Q: What is the target?

A: It is a SprT-like domain-containing protein from a Planctomycetia bacterium, possibly just one domain of it.

Q: The target sequence is MPVVVRASQLSETVLGQCVRRRKRFVVLLNDQMGEPQAVEVLCHEWAHALAWNYSLDRLAKTPGLDPAEFDRASHDEAWGCAYSRVWRAYLDVIREAA

The starting design, an 84-residue minibinder, is MTKEELYEKEKKELKEKIKELKKNIKKMSIKELKKQFLEIQLSFIRYIRASKGKKEGREYFKFSIEVNEVVYELVEELEKKRKQ

In silico complex, binder last:
Amino acid sequence: MPVVVRASQLSETVLGQCVRRRKRFVVLLNDQMGEPQAVEVLCHEWAHALAWNYSLDRLAKTPGLDPAEFDRASHDEAWGCAYSRVWRAYLDVIREAA
Amino acid sequence: MTKEELYEKEKKELKEKIKELKKNIKKMSIKELKKQFLEIQLSFIRYIRASKGKKEGREYFKFSIEVNEVVYELVEELEKKRKQ
């Protein structure tokens, strides 16, 4: 599934967001971050697109959904595996540059 | 530098990285792939920020999708090489 990334004005406490649209994922990145932090958040949100499933799609559309409940459900094992793959590439480069 | 000049600069740099990656991705070592993953992500962040405030059009969507497809290819190639 295609992923489109945009800079967006989000709240101070929301660094990034992955939103499912009909034909694509949209990743929103807070525009107040430094470049290293922005890469970390991009990896985090992109992992949601990689690990997205039908159950999460239905849960995200639930009226009155508790944000904490969705947060727990969306950070499952599949997300962890996807994030690990992406994040390890970043960490290895940082360690080698040091 | 004007906003338009910065946008064109970042767009050009990202396009050049994508072109080089598409040509060489299967020949790269794990170490090279990891380095290119970080470099393309940084270039992509700079491009996204330089495009802030511009109207979204077909060109922006097509290019953003192309970049993400190359990132997918990098991750898949990394996984393939790690399993070898």

Where does it sit?

A: Its second and third helices cover a site made of the target's N-terminal strand, around V3 to A7, and helical surfaces running from E35 to L50 and R85 to E96. The middle is largely hydrophobic, with charges around the rim. All structures and binding outcomes here are computed, not measured. Each variant is compared with its parent, the best design so far.

Q: Does I48->V compromise predicted binding relative to the starting design?

A: No, it's an improvement, and this variant becomes the parent. Position 48, on binder helix 2, rests against target V5, R6 and A7 with either side chain. Valine is one carbon smaller and may fit the strand more comfortably, though the unchanged partners leave that uncertain. Elsewhere, binder V75 gains contact with target R85.

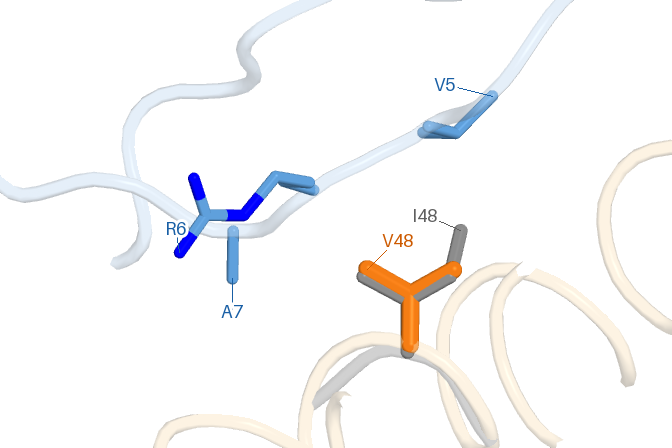
Binder I48->V beside target V5, R6 and A7, with the old side chain gray, the new one orange and target residues blue. These views use one predicted model apiece and draw its polar contacts as dashes; some don't hold up in repeat predictions, and the text doesn't count them.

Q: What happens to binding in the L38->I variant?

A: It likely goes down, so the parent stays. Both residues reach from helix 2 to target Y90 and V93, and binder Y72 even gains a hydrogen bond to target W46. The contacts don't explain the drop.

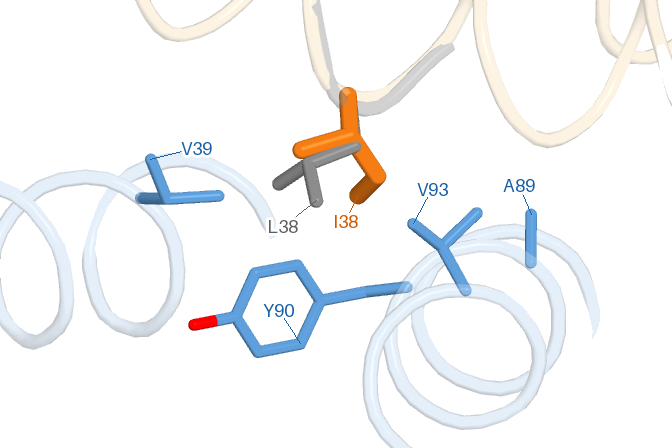
Binder L38->I with target V39, A89, Y90 and V93.

Q: Verdict on F37->Y/Q41->L?

A: Beneficial, by prediction, and both mutations carry forward. On helix 2, F37 touches target C43, V86 and A89, whereas tyrosine lies against A89 and Y90 and hydrogen-bonds to the V86 backbone. Position 41 trades a polar glutamine beside target V39 for a leucine against W46 and Y90. Binder K34 also shifts from target D92 to E96. The new hydrogen bond and the nonpolar packing are both plausible contributors, but neither is isolated.

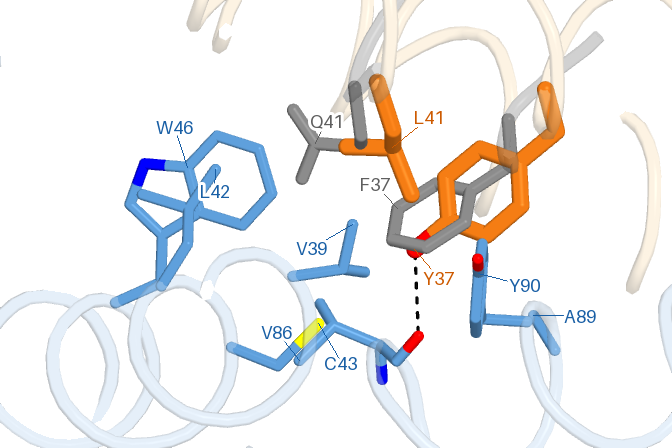
Binder F37->Y/Q41->L with target V39, C43, W46, V86, A89 and Y90.

Q: Briefly: V48->I/Y72->Q/E79->K and binding?

A: Predicted to impair it severely. Position 48 regains the previously less favored isoleucine. On helix 3, Q72 keeps target L50 but loses the tyrosine's contact with W46, and K79 replaces a salt bridge to target R85 with a like charge. The bridge from binder R46 to target E35 also goes. Any of these could contribute.

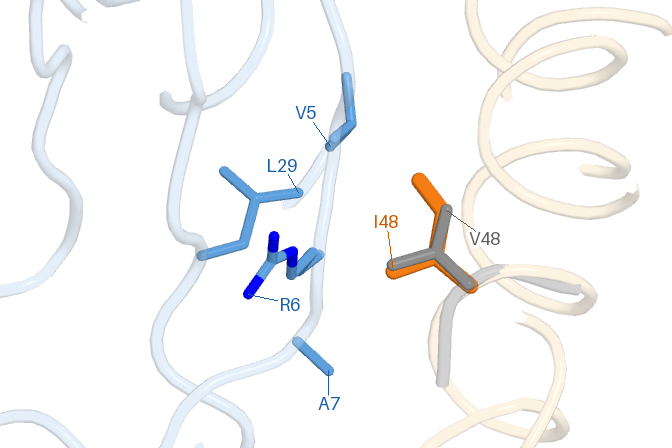
Binder V48->I with target V5, R6, A7 and L29.

Q: Does S64->R/I65->Q/V71->F compromise predicted binding relative to the parent?

A: Yes, badly, and the binder can no longer be placed reliably. In the parent's helix 3, S64 hydrogen-bonds to the target V5 backbone, I65 covers target P2 and V4, and V71 meets W46. Arginine and phenylalanine may be too bulky, and glutamine too polar, but there is no trustworthy structure to check.

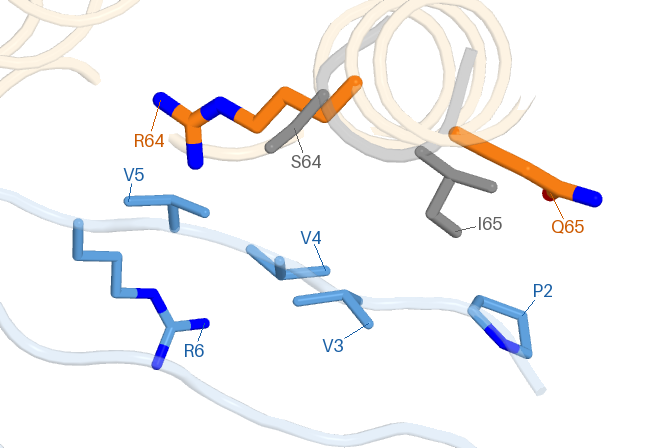
Binder S64->R/I65->Q with target P2 through R6.

Q: What happens to binding in the R46->M/Y60->L variant?

A: It likely falls sharply, with no dependable binding arrangement. In the parent, R46 on helix 2 forms a salt bridge with target E35, while Y60 on helix 3 touches target V4 and hydrogen-bonds to the V5 backbone. Methionine has no charge and leucine no hydroxyl, so losing these anchors together is a plausible cause.

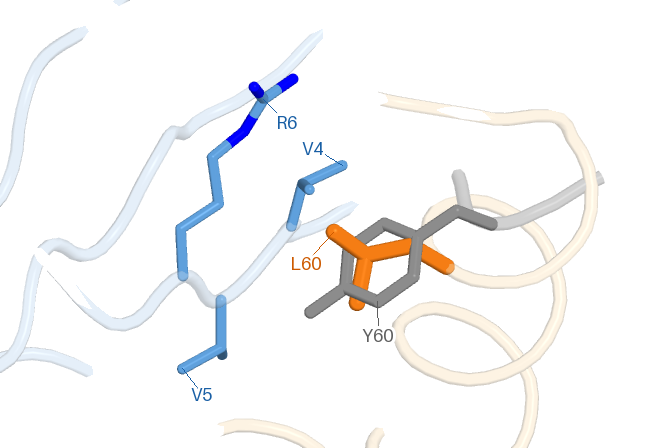
Binder Y60->L with target V4, V5 and R6.

Q: Verdict on K34->R/E79->M?

A: Detrimental in the prediction. On helix 2, arginine preserves the lysine's contact with target V93 and its salt bridge to E96, though it packs less against E96. M79 gives up the bridge to target R85 and finds no lasting partner. That looks the likelier cost, but the mutations aren't separated.

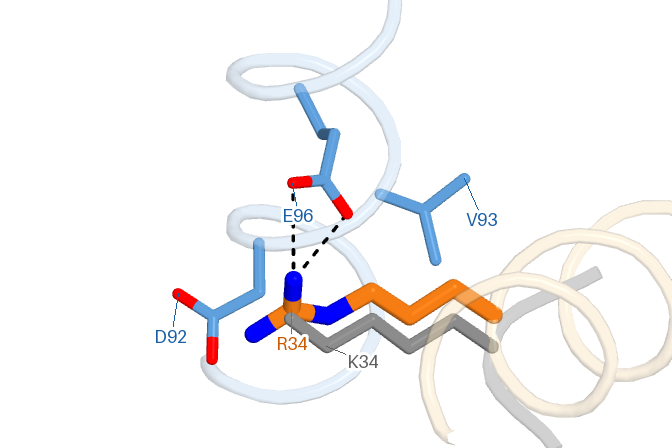
Binder K34->R with target D92, V93 and E96.

Q: Briefly: Y37->F/L38->E/S64->L and binding?

A: Expected to impair it greatly, leaving the binder's position unresolved. F37 lacks the hydroxyl that can bond to the target V86 backbone, and L64 lacks the one for the V5 backbone. E38 puts a charge where leucine meets target Y90 and V93, which would be costly to bury. The blame can't be divided.

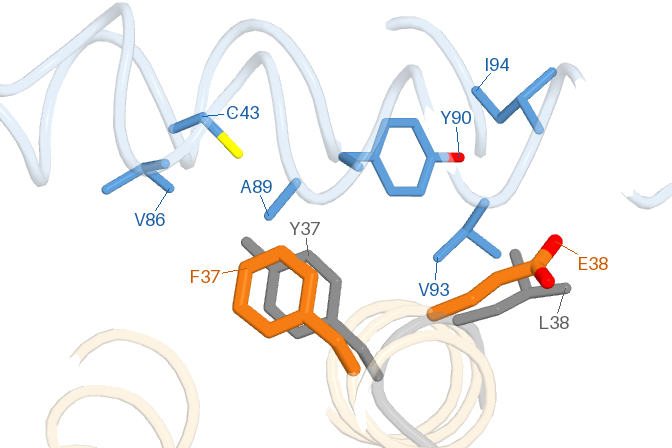
Binder Y37->F/L38->E with target V86, A89, Y90 and V93.

Q: Does R46->N/Y72->Q compromise predicted binding relative to the parent?

A: Yes, by a wide margin. The short, neutral N46 loses the salt bridge to target E35 and makes no stable contact. Q72 only grazes target L50, where tyrosine covers both W46 and L50. Binder R82 also loses its bridge to target D92. Both variants containing Q72 fare very poorly, but each has other mutations.

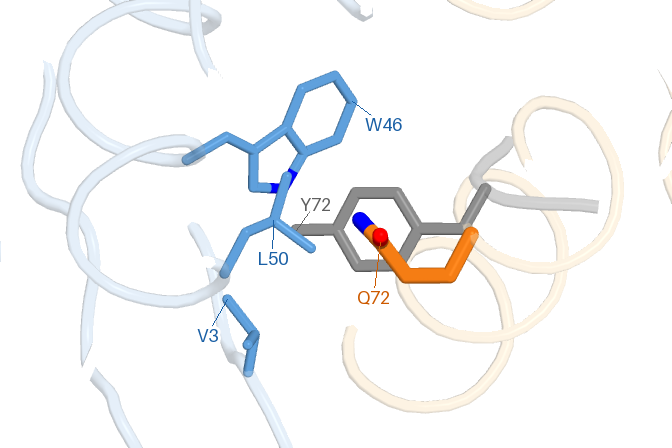
Binder Y72->Q with target V3, W46 and L50.

Q: What happens to binding with L38->I on the current parent?

A: It likely stays put, and the parent is kept. Isoleucine again meets target Y90 and V93, just as leucine does. The earlier penalty doesn't recur alongside binder Y37 and L41, so the effect may depend on its neighbors.

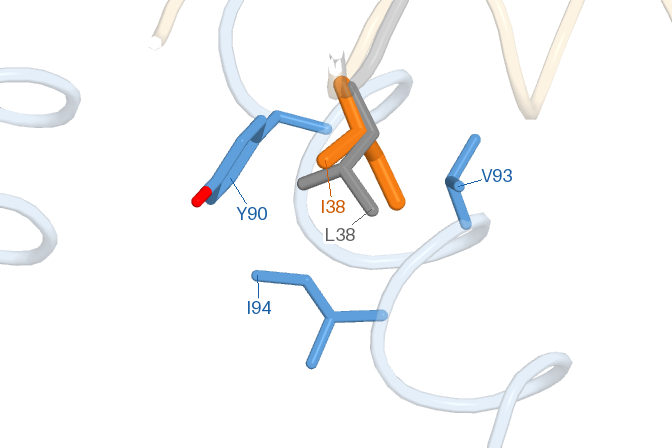
Binder L38->I with target Y90, V93 and I94.

Q: Verdict on L38->I/F44->L/N68->L?

A: Predicted to be beneficial, and all three mutations enter the parent. I38 keeps the same partners. On helix 2, F44 lies against target V5 and W46, while the smaller leucine only brushes V5 and L42. On helix 3, N68 hydrogen-bonds to target W46 and the V3 backbone; leucine gives up those bonds and nestles among V3, V5 and W46. Since I38 alone is neutral, the gain probably involves positions 44 and 68, perhaps with L68 filling hydrophobic space that F44 vacates.

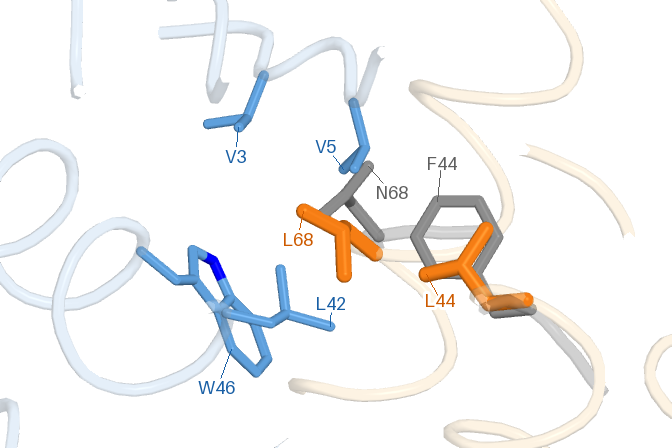
Binder F44->L/N68->L with target V3, V5, L42 and W46.

Q: Briefly: Y72->F and binding?

A: No clear predicted effect, so Y72 stays. Phenylalanine loses a hydrogen bond to target R85, keeps the packing against W46, L50 and R85, and adds V86. This suggests that the ring matters more than the hydroxyl, or that the new contact offsets the loss.

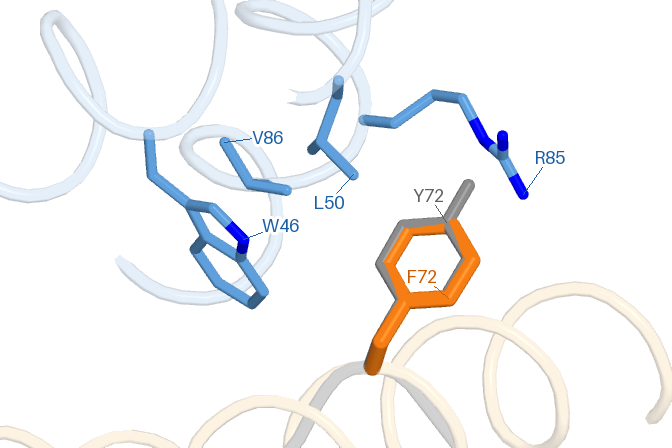
Binder Y72->F with target W46, L50, R85 and V86.

Q: Does I45->V/I65->L compromise predicted binding relative to the parent?

A: Yes, it does. On helix 2, the shorter V45 keeps target A38 but exchanges L42 for V39. L65 keeps target P2 but exchanges V4 for V3, and binder Y37 slips from target Y90 toward V86. Both replacements remain hydrophobic, so shape is the probable issue, at either position or both.

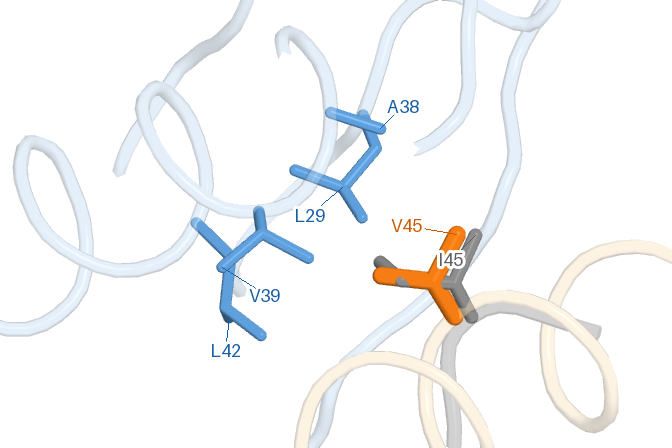
Binder I45->V with target L29, A38, V39 and L42.

Q: What happens to binding in the I45->V/I65->L/Y72->L variant?

A: It likely goes down, and the binder shifts on the target. V45 meets target E35, A38 and V39 but not L42. L65 moves from P2 and V4 to V3, V5 and W46, while L72 abandons the tyrosine's partners for V86. Binder Y60 and S64 both lose their hydrogen bonds to the target V5 backbone, which the new contacts apparently don't make up for.

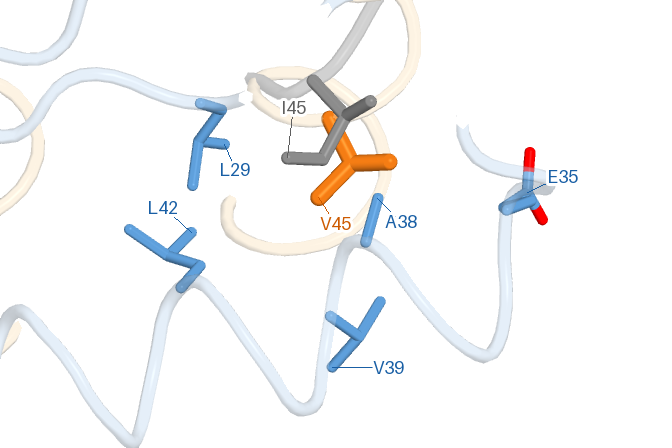
Binder I45->V with target L29, E35, A38, V39 and L42.

Q: Verdict on I65->L/Y72->L?

A: Detrimental, as modelled. L65 leaves target P2 and V4 and hardly reaches V3. L72 only skims target W46, losing L50 and R85, and binder S64 loses its backbone hydrogen bond. So the drop doesn't require a mutation at position 45.

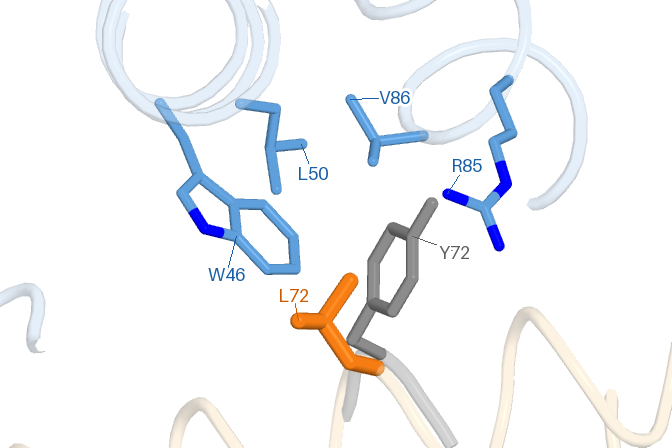
Binder Y72->L with target W46, L50, R85 and V86.

Q: Briefly: I65->L and binding?

A: Predicted to impair it. Leucine keeps target P2 and V4 and even adds V3, so lost contacts aren't the explanation. Isoleucine branches closer to the backbone and may suit this strand better. This mutation could account for some or all of the decline in the preceding L65 variants, leaving the costs of V45 and L72 uncertain.

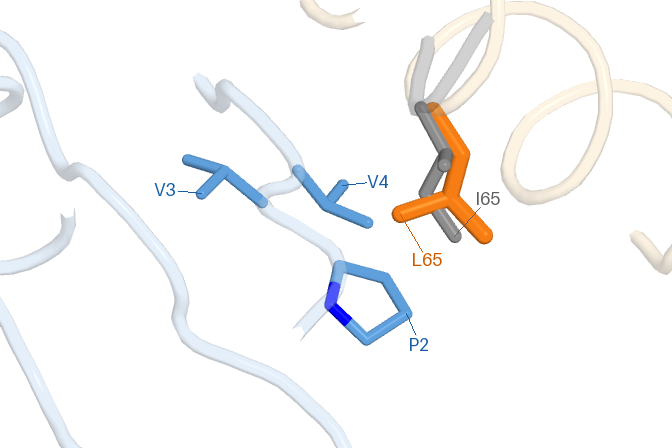
Binder I65->L with target P2, V3 and V4.

Q: Does L44->F/I65->L/Y72->L compromise predicted binding relative to the parent?

A: Yes. F44 makes fuller contact with target V5 and L42 than leucine does, but L65 retains only P2 and L72 only W46. Restoring the ring at 44 doesn't rescue that pair, and its own effect remains unknown.

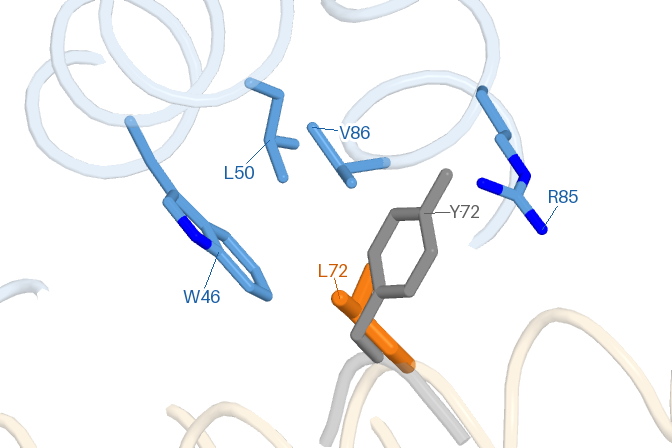
Binder Y72->L with target W46, L50, R85 and V86.

Q: What happens to binding in the K34->I/S64->M/I65->T variant?

A: It likely goes down. I34 keeps target V93 but cannot form the salt bridge to E96. M64 touches target V4 and V5 without serine's backbone hydrogen bond, and the smaller, more polar T65 keeps P2 but loses V4. Binder R46 also loses its bridge to target E35. These losses may add up.

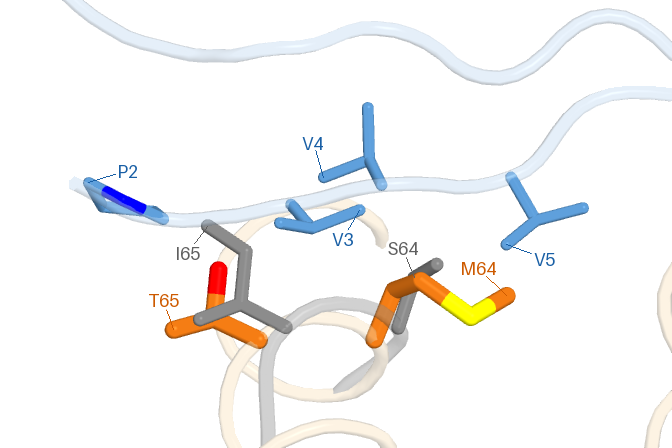
Binder S64->M/I65->T with target P2, V3, V4 and V5.

Q: Which design comes out best overall?

A: The one carrying F37->Y/L38->I/Q41->L/F44->L/I48->V/N68->L. It is predicted to bind far better than the starting design, and its modelled interface is confident.

Its sequence is MTKEELYEKEKKELKEKIKELKKNIKKMSIKELKKQYIEILLSLIRYVRASKGKKEGREYFKFSIEVLEVVYELVEELEKKRKQ

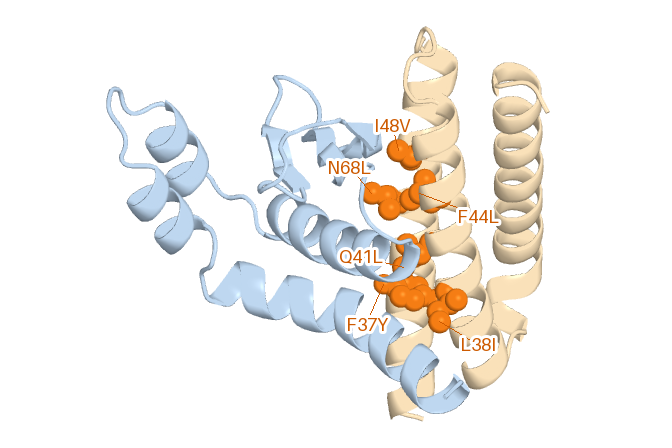
The final complex, with the target pale blue, the binder pale orange and side chains that differ from the start as orange spheres.

Q: What does this target want from a binder?

A: The predictions favor a closely fitted hydrophobic center. Along the target's strand, that means valine at binder position 48 and isoleucine at 65, both supported by single mutations. Near target W46, they favor leucine at 68, introduced with leucine at 44, and an aromatic ring at 72, either tyrosine or phenylalanine. Against the target's helices, the best design uses Y37 with L41, isoleucine at 38, where leucine does about as well, and I45.

Polar anchors surround that center. Binder Y37 hydrogen-bonds to the target V86 backbone, and Y60 and S64 to the V5 backbone. Binder K34, R46 and E79 pair with target E96, E35 and R85, respectively. Evidence for these comes from combined mutations, so their individual worth is uncertain. The bridges from binder K52 to target D31 and E56 to R6 persist but are untested.

The predictions disfavor combinations that strip those anchors, put a charge at 38 or a positive charge at 79, enlarge 64, or remove the ring at 72. Even exchanging isoleucine and leucine can matter, so side-chain shape deserves as much attention as hydrophobicity.